Editing a minibinder against an SCP2 domain-containing protein

The target is an SCP2 domain-containing protein from Chloroflexota.

Target sequence, possibly one domain of the protein: MPSALSTRVALELLFSLRGDAHLMNVADIFDEMVRLFPAEKATGLRARFLFRLGGEQGGDWTITIADQTCSVTPGLTEKPDVTISMDITDFLKMVRGELPPVVAFMQGKLKLQGDMDKAMKLQELFASIGTER

Starting binder sequence: DSREERLERLIDAFLRSFQRLFRRFLAQIKARSDGDDEEDEEAEREAIDFFQNWFEEQYEQFLRWLRRELAD

Predicted starting complex, target first:
Amino acid sequence: MPSALSTRVALELLFSLRGDAHLMNVADIFDEMVRLFPAEKATGLRARFLFRLGGEQGGDWTITIADQTCSVTPGLTEKPDVTISMDITDFLKMVRGELPPVVAFMQGKLKLQGDMDKAMKLQELFASIGTER
Amino acid sequence: DSREERLERLIDAFLRSFQRLFRRFLAQIKARSDGDDEEDEEAEREAIDFFQNWFEEQYEQFLRWLRRELAD
Repeated sequence: MPSALSTRVALELLFSLRGDAHLMNVADIFDEMVRLFPAEKATGLRARFLFRLGGEQGGDWTITIADQTCSVTPGLTEKPDVTISMDITDFLKMVRGELPPVVAFMQGKLKLQGDMDKAMKLQELFASIGTER
Repeated sequence: DSREERLERLIDAFLRSFQRLFRRFLAQIKARSDGDDEEDEEAEREAIDFFQNWFEEQYEQFLRWLRRELAD
């Protein structure tokens, strides 16, 4: 459908053109994840995910999923169910599809703490962000 | 190191990471299953099926990444 293609094009432009955008690259990425959230596939998922991104331009972001709704908050607000830790440059490679999450994990670039079931479900929800198919 | 030795190390690293993930996953689902009733057994089976499908997807992504690494 045209609207789905337009969203994909906007996301690709955001990720490909603004490599040096400061916090806005990361904050924009999380904002797009919220906008693209596939609510119909998140039935029954209730969890808080803390992304701890290292490096000079890193930071903490909390993704909250509940009642088929997704939101993002900078920083840590409450105890997360899952903590995902990685350097910001590796995170950006992963978002761009250059570094698969499992490869990041096996290389020690992605550290995962907490509920693995919820972590895998999060990955499945957003697996098609970069490609649509 | 030869290209073949790098390939073997990457495959071994993938398999070791999978074994660690699977062991952690099993420990977590068994910690949730306090009884042996039908509901717990069904939930456990569904979780293992989900993990198996998830693993197959990760393996495909790993192979695509590996092909890119070998192209240079």

All structures and binding outcomes here are computed predictions, and none has been measured.

Round 1. The binder's A13, on its first helix, rests against target M106. Should we prioritize A13L when choosing which binders to make? No, deprioritize it; predicted binding falls sharply. The variant cannot be placed reliably on the target, perhaps because leucine needs more room than M106 leaves.

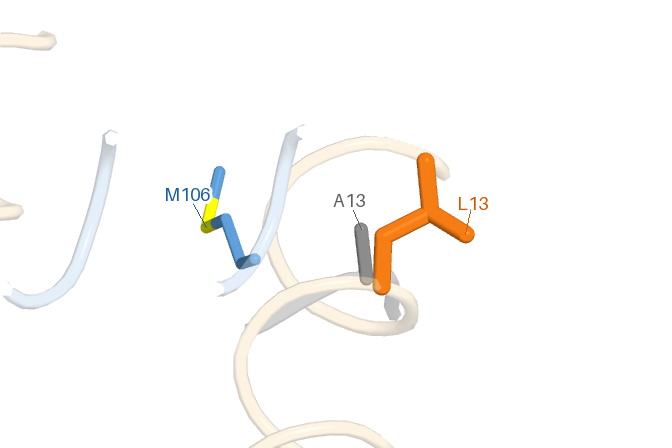
A13L laid onto the earlier design's pose beside target M106, with the old side chain gray, the new one orange and the target residue blue. In every panel, a dashed line is a polar contact in that particular model; only those that persist from model to model count as bonds in the text.

Round 2. The binder's Q28 hydrogen-bonds to the backbone of target G114 and M116 and also leans on M116. Can you tell me whether Q28Y improves affinity? No, predicted affinity drops steeply, and no dependable complex emerges. A rigid aromatic ring probably cannot reproduce the way glutamine's amide meets that backbone.

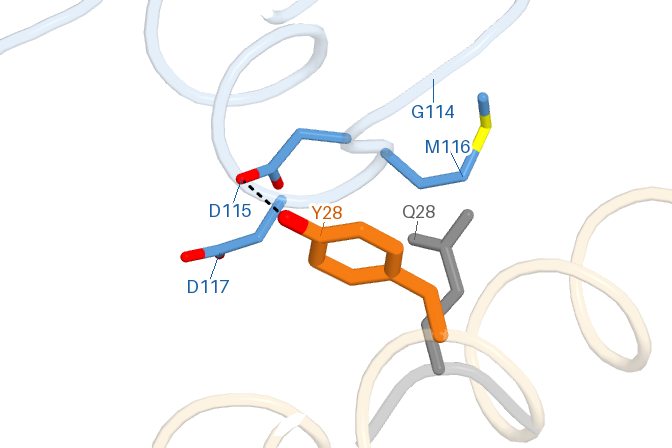
Q28Y beside target G114, D115, M116 and D117.

Round 3. On the binder's second helix, W65 covers target P100 and V103. Does W65M leave the target bound more firmly than the best design so far does? No, much less firmly in the prediction, with the binder's placement uncertain. Methionine is hydrophobic too, but this patch may need tryptophan's broad, flat face.

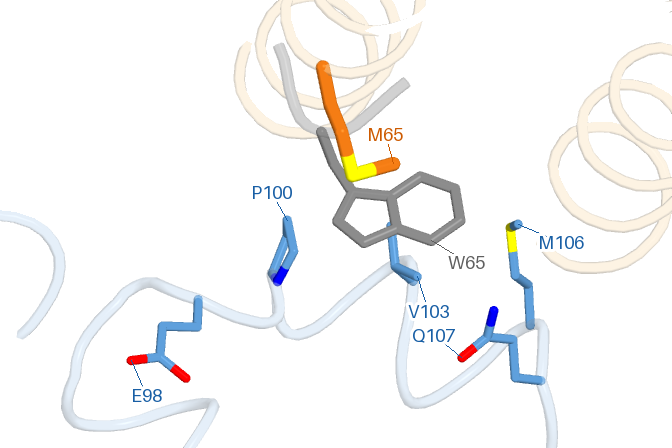
W65M overlaid on the earlier pose, near target P100, V103 and M106.

Round 4. The binder's Q58 touches target V102 and hydrogen-bonds to target Q123. Is Q58M an improvement? No, predicted binding is on par, so the starting design stays. M58 lies against both residues without the hydrogen bond, and binder W54 gains packing against Q123. The added packing may offset the lost bond.

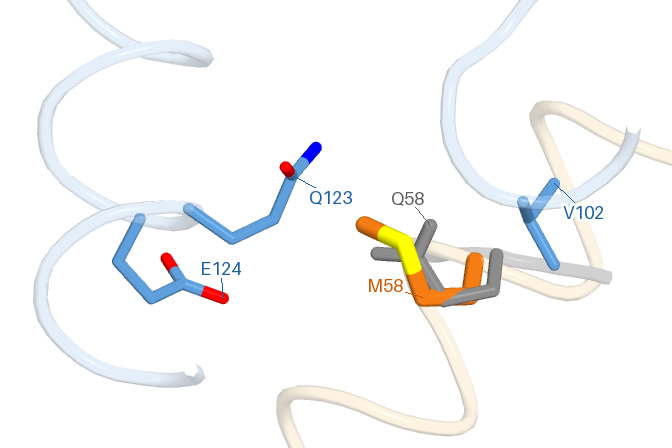
Q58M with target V102, Q123 and E124.

Round 5. Return to binder Q28, with its bonds to the backbone of target G114 and M116. Should we prioritize Q28W? No, computed binding falls a long way, and the complex is poorly defined. As with tyrosine, a bulky ring seems a poor substitute for a slender amide against this target loop.

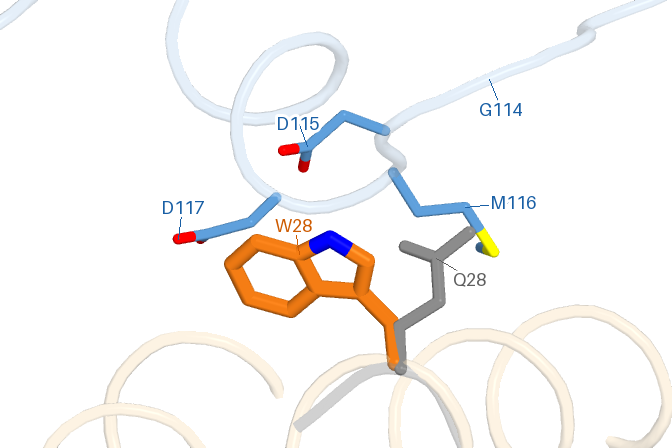
Q28W overlaid on the earlier pose, beside target G114 through D117.

Round 6. The binder's F25, on the first helix, sits against target M120. Could you say whether F25W improves affinity? Yes, predicted affinity improves, and the edit is carried forward. W25 reaches target M116 as well as M120. The larger ring probably buries more of these methionines, whose flexible side chains fit well around aromatic surfaces.

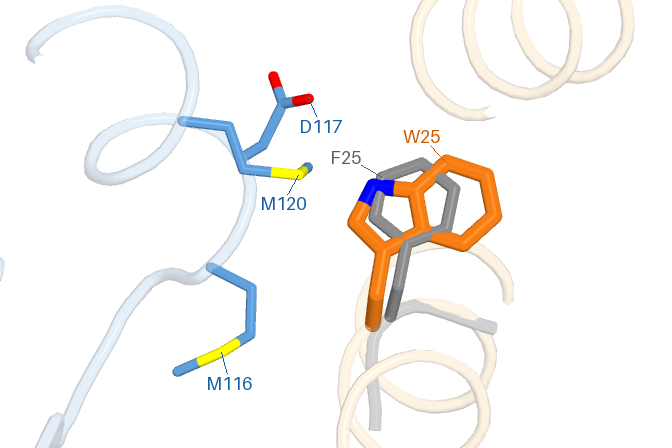
F25W with target M116, D117 and M120.

Round 7. Binder Q28 holds the target backbone at G114 and M116, while binder F62 meets target M106. Do Q28Y and F62M together hold the target more firmly? No, far less firmly by prediction, with no trustworthy bound arrangement. Q28Y was already costly alone and could account for this, leaving the effect of F62M unknown.

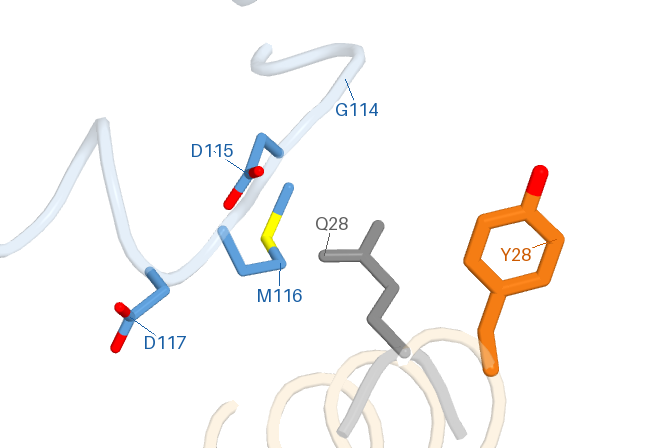
Q28Y superimposed on the earlier pose, with target G114 through D117.

Round 8. Binder S17 touches target F105 and M106, binder F62 also touches M106, and binder W65 covers target P100 and V103. Is the variant with S17V, F62M and W65Y an improvement? No, it is a large predicted step backward, and its position on the target is unresolved. Shrinking two aromatic side chains may weaken the packing, and branched valine suits helices poorly, but these effects cannot be separated.

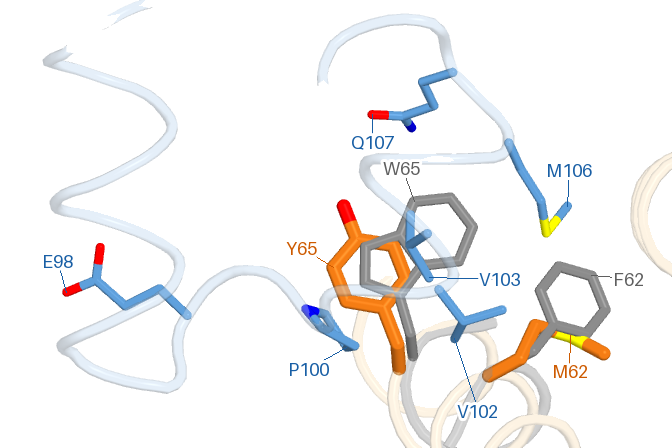
W65Y and F62M near target P100, V102, V103 and M106.

Round 9. Consider again binder Q28, bonded to the target's G114 and M116 backbone, and binder W65, over target P100 and V103. Should Q28M with W65A be a priority? No, expected binding falls heavily, leaving no reliable contacts to inspect. Methionine lacks the amide and alanine lacks the ring, so either loss could be responsible.

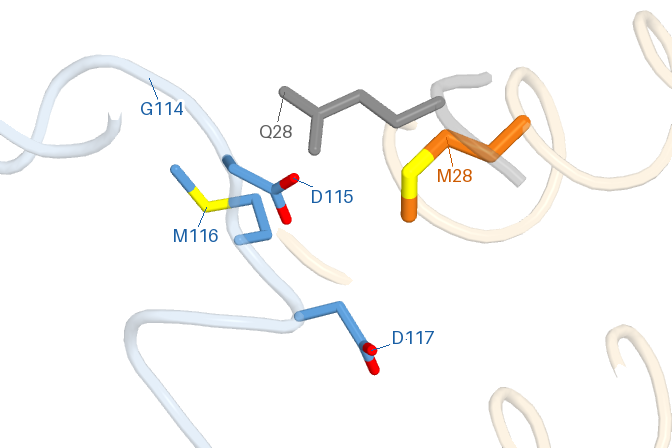
Q28M placed on the earlier pose, beside target G114 through D117.

Round 10. On the second helix, binder F50 contacts target M120, K121 and E124, binder E57 sits near the similarly charged E124, and binder Q58 engages target V102 and Q123. Do F50Y, E57L and Q58E improve affinity? No, modelled affinity drops greatly, and the binder finds no convincing placement. E57L removes a negative charge, but Q58E adds one nearby, which may be unwelcome close to target E124. No single edit can be blamed.

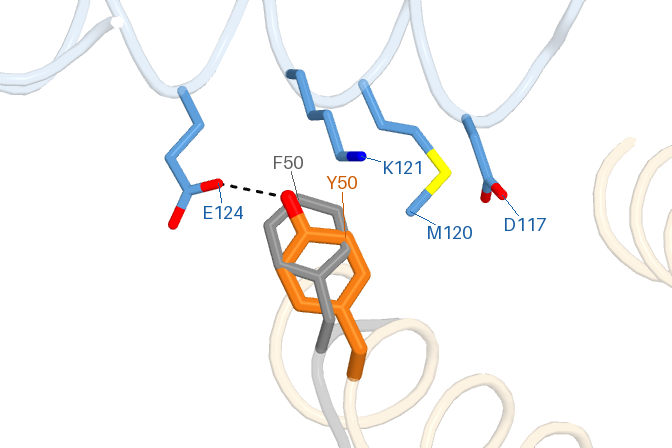
F50Y among target D117, M120, K121 and E124.

Round 11. Binder F18 has no consistent contact with the target, whereas binder W65 lies on target P100 and V103. Would you expect F18L with W65F to bind more firmly? No, the prediction is much less firmly, without a settled complex. Every variant replacing W65 has fared badly, suggesting that even another aromatic ring is insufficient, though F18L might also disturb the binder's own core.

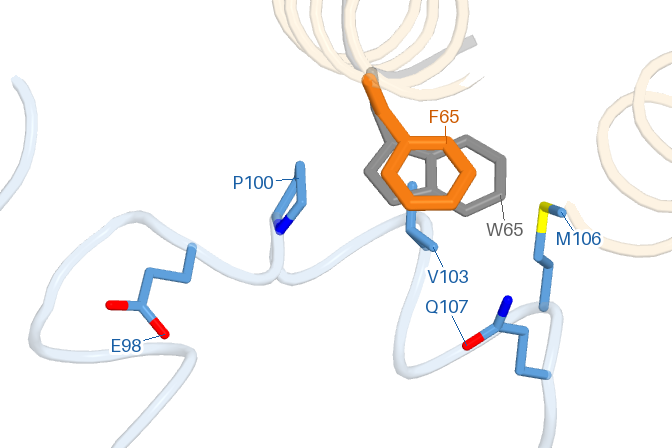
W65F near target P100, V103 and M106.

Round 12. Binder S17 meets target F105 and M106, binder R32 only grazes target D117, and binder F50 rests on target M120, K121 and E124. Are S17A, R32H and F50H an improvement over the best design so far? Yes, a predicted improvement, and all three are kept. A17 retains serine's contacts, H32 makes no lasting contact, and H50 keeps the packing while adding hydrogen bonds to target D117 and E124. Elsewhere, binder W25 loses M120 and binder E57 is no longer close to E124. A polar ring plausibly suits this charged patch, and alanine favors helices, but the credit belongs to the set.

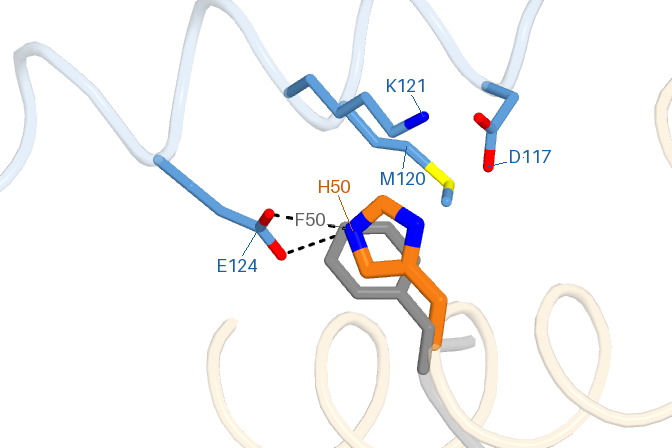
F50H among target D117, M120, K121 and E124.

Round 13. Binder W25 now leans on target M116. Should we put W25G forward for making? No, deprioritize it; predicted binding falls drastically, and the bound arrangement becomes uncertain. Glycine removes the whole side chain, probably leaving a gap beside M116 and loosening the binder's helix.

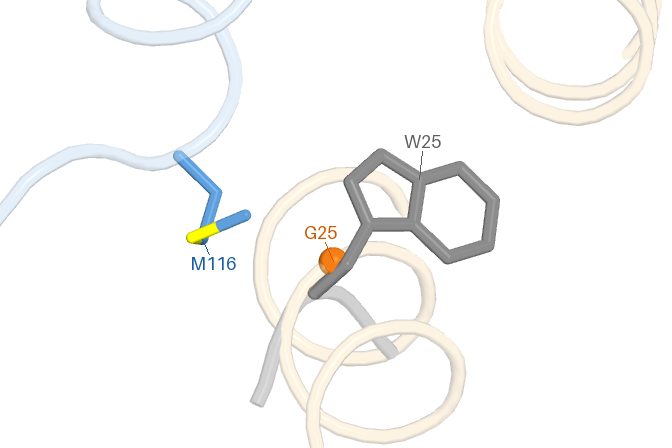
W25G beside target M116.

Round 14. Binder R24 hydrogen-bonds to the backbone of target L112, in a strand, and touches target M116. Can you tell whether R24M improves affinity? Yes, computed affinity improves, and the edit stays. M24 nestles against L112, binder R20 gains target F105, and binder W54 gains M116, although binder Q28 loses its bond to target G114 and its packing on M116. Better hydrophobic packing may outweigh the lost hydrogen bonds.

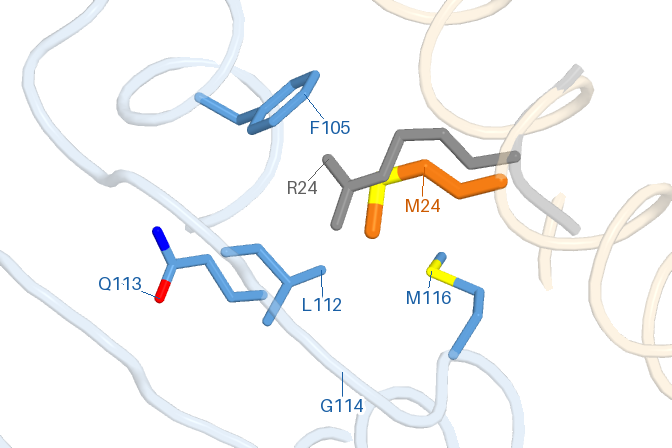
R24M with target F105, L112, G114 and M116.

Round 15. Binder Q58 still touches target V102 and bonds to target Q123. Does Q58N leave the target bound more firmly? No, far less firmly as modelled. Yet N58 keeps both interactions. Binder M24 loses target L112, and binder W54 trades packing on target M116 for Q123. The shorter side chain may shift the binder, but the contacts do not explain so large a drop.

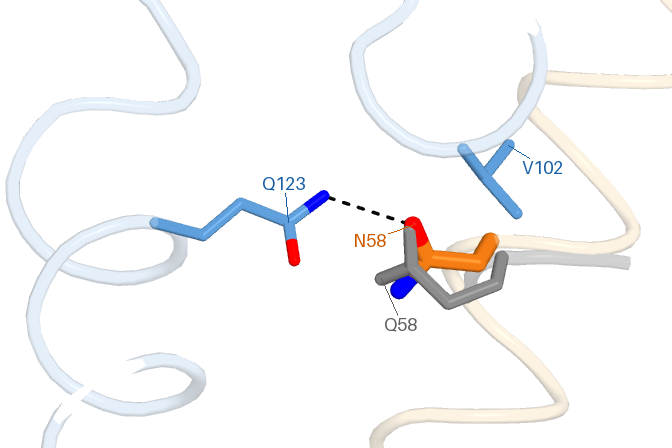
Q58N beside target V102 and Q123.

Round 16. Binder E57 now has no regular target partner, while its neighbor Q58 engages target V102 and Q123. Is E57M with Q58N an improvement? Yes, predicted binding improves, and both edits are carried forward. M57 lies along target Q123 and E124, and N58 keeps glutamine's interactions. Binder F18 reaches V102, binder Q28 recovers its bond to target G114 and packing on target M116, and binder M24 leaves target L112. Since Q58N alone was harmful, E57M makes the difference in this pairing, probably by supplying uncharged packing beside an acidic residue. Whether N58 helps once M57 is present is untested.

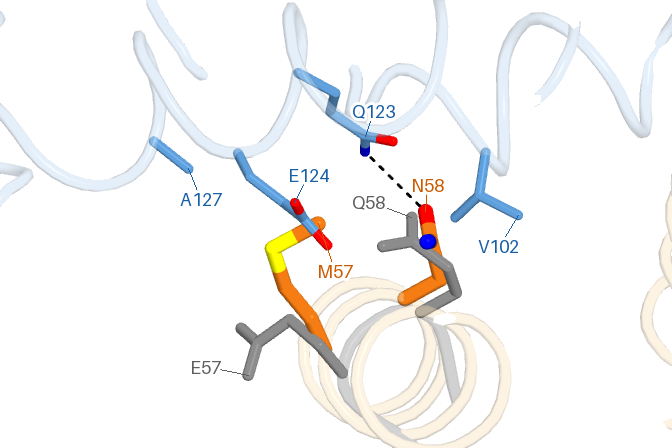
Q58N and E57M with target V102, Q123, E124 and A127.

Round 17. Binder L21, within the first helix, contacts target F105 and M116. Should we prioritize L21P? No, predicted binding falls severely. P21 still touches both residues, though binder R20 loses F105. That small change hardly explains the result; more likely proline, unable to donate a backbone hydrogen bond, strains the helix.

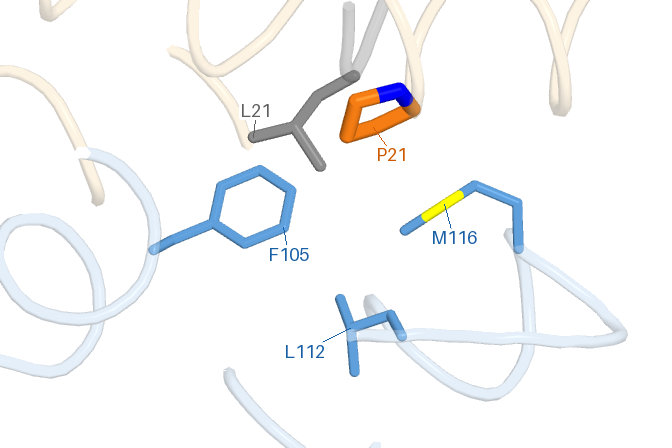
L21P near target F105, L112 and M116.

Round 18. Binder Q28 bonds to the backbone of target G114 and M116 and rests against target D115 and M116. Would you say Q28D improves affinity? No, predicted affinity drops. D28 keeps the M116 interactions but loses the G114 bond and brings a negative charge close to D115. Those costs seem to outweigh the contacts gained between binder M24 and target L112 and between binder Q61 and target P100.

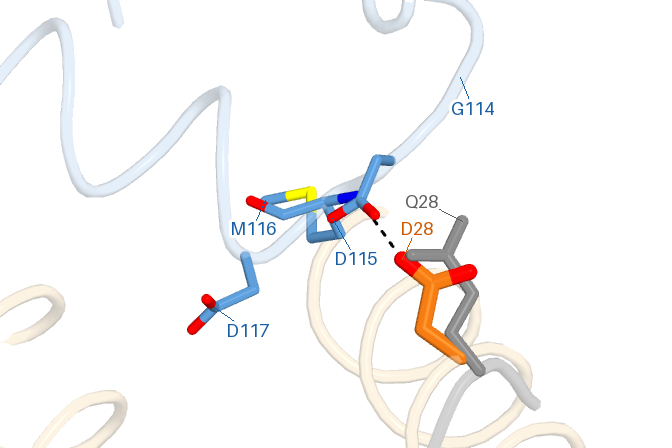
Q28D beside target G114, D115, M116 and D117.

Round 19. Binder R20 lies against target F105, and binder W25 against target M116. Do R20Q and W25L hold the target more firmly than the best design so far? No, much less firmly, according to the prediction. Both new residues keep those partners. However, binder M24 and Q28 lose their packing on M116, and Q28 exchanges its bond to target G114 for one to target D115. Tryptophan's bulk may support this whole cluster, although R20Q could share the blame.

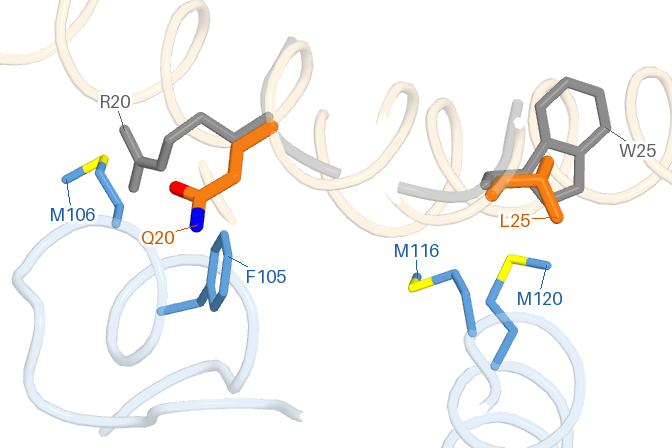
W25L and R20Q with target F105, M106, M116 and M120.

The best design overall comes from round 16. It carries S17A, R24M, F25W, R32H, F50H, E57M and Q58N, has a confidently modelled interface, and is predicted to bind far better than the starting design.

Final binder sequence: DSREERLERLIDAFLRAFQRLFRMWLAQIKAHSDGDDEEDEEAEREAIDHFQNWFEMNYEQFLRWLRRELAD

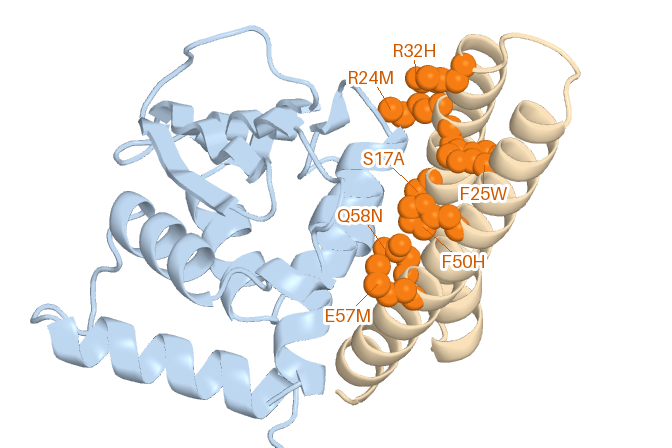
The whole final complex, with the target pale blue, the binder pale orange and side chains that differ from the start as orange spheres.

What, then, does this target want from a binder? The predictions favor two helices covering its hydrophobic surface with closely fitted side chains. Around target P100, V102, V103, F105 and M106, that means small residues at binder positions 13 and 17, aromatic rings at 14, 18 and 62, and tryptophan at 65. Around target M116 and M120, it means the large nonpolar side chains of binder L21, M24, W25, F51 and W54. Binder F14, F51 and W54 were never edited, so the case for them rests on modelled contacts alone.

At the polar edges, the predictions favor glutamine at binder position 28, bonding to the target's G114 and M116 backbone. Binder H50 appears to suit target D117 and E124, though it arrived with other edits. Beside target Q123, binder position 58 accepts glutamine or methionine, while asparagine fares well only alongside M57.

The predictions argue against leucine at binder position 13, proline at 21, glycine at 25, a ring or an acid at 28, and anything smaller than tryptophan at 65.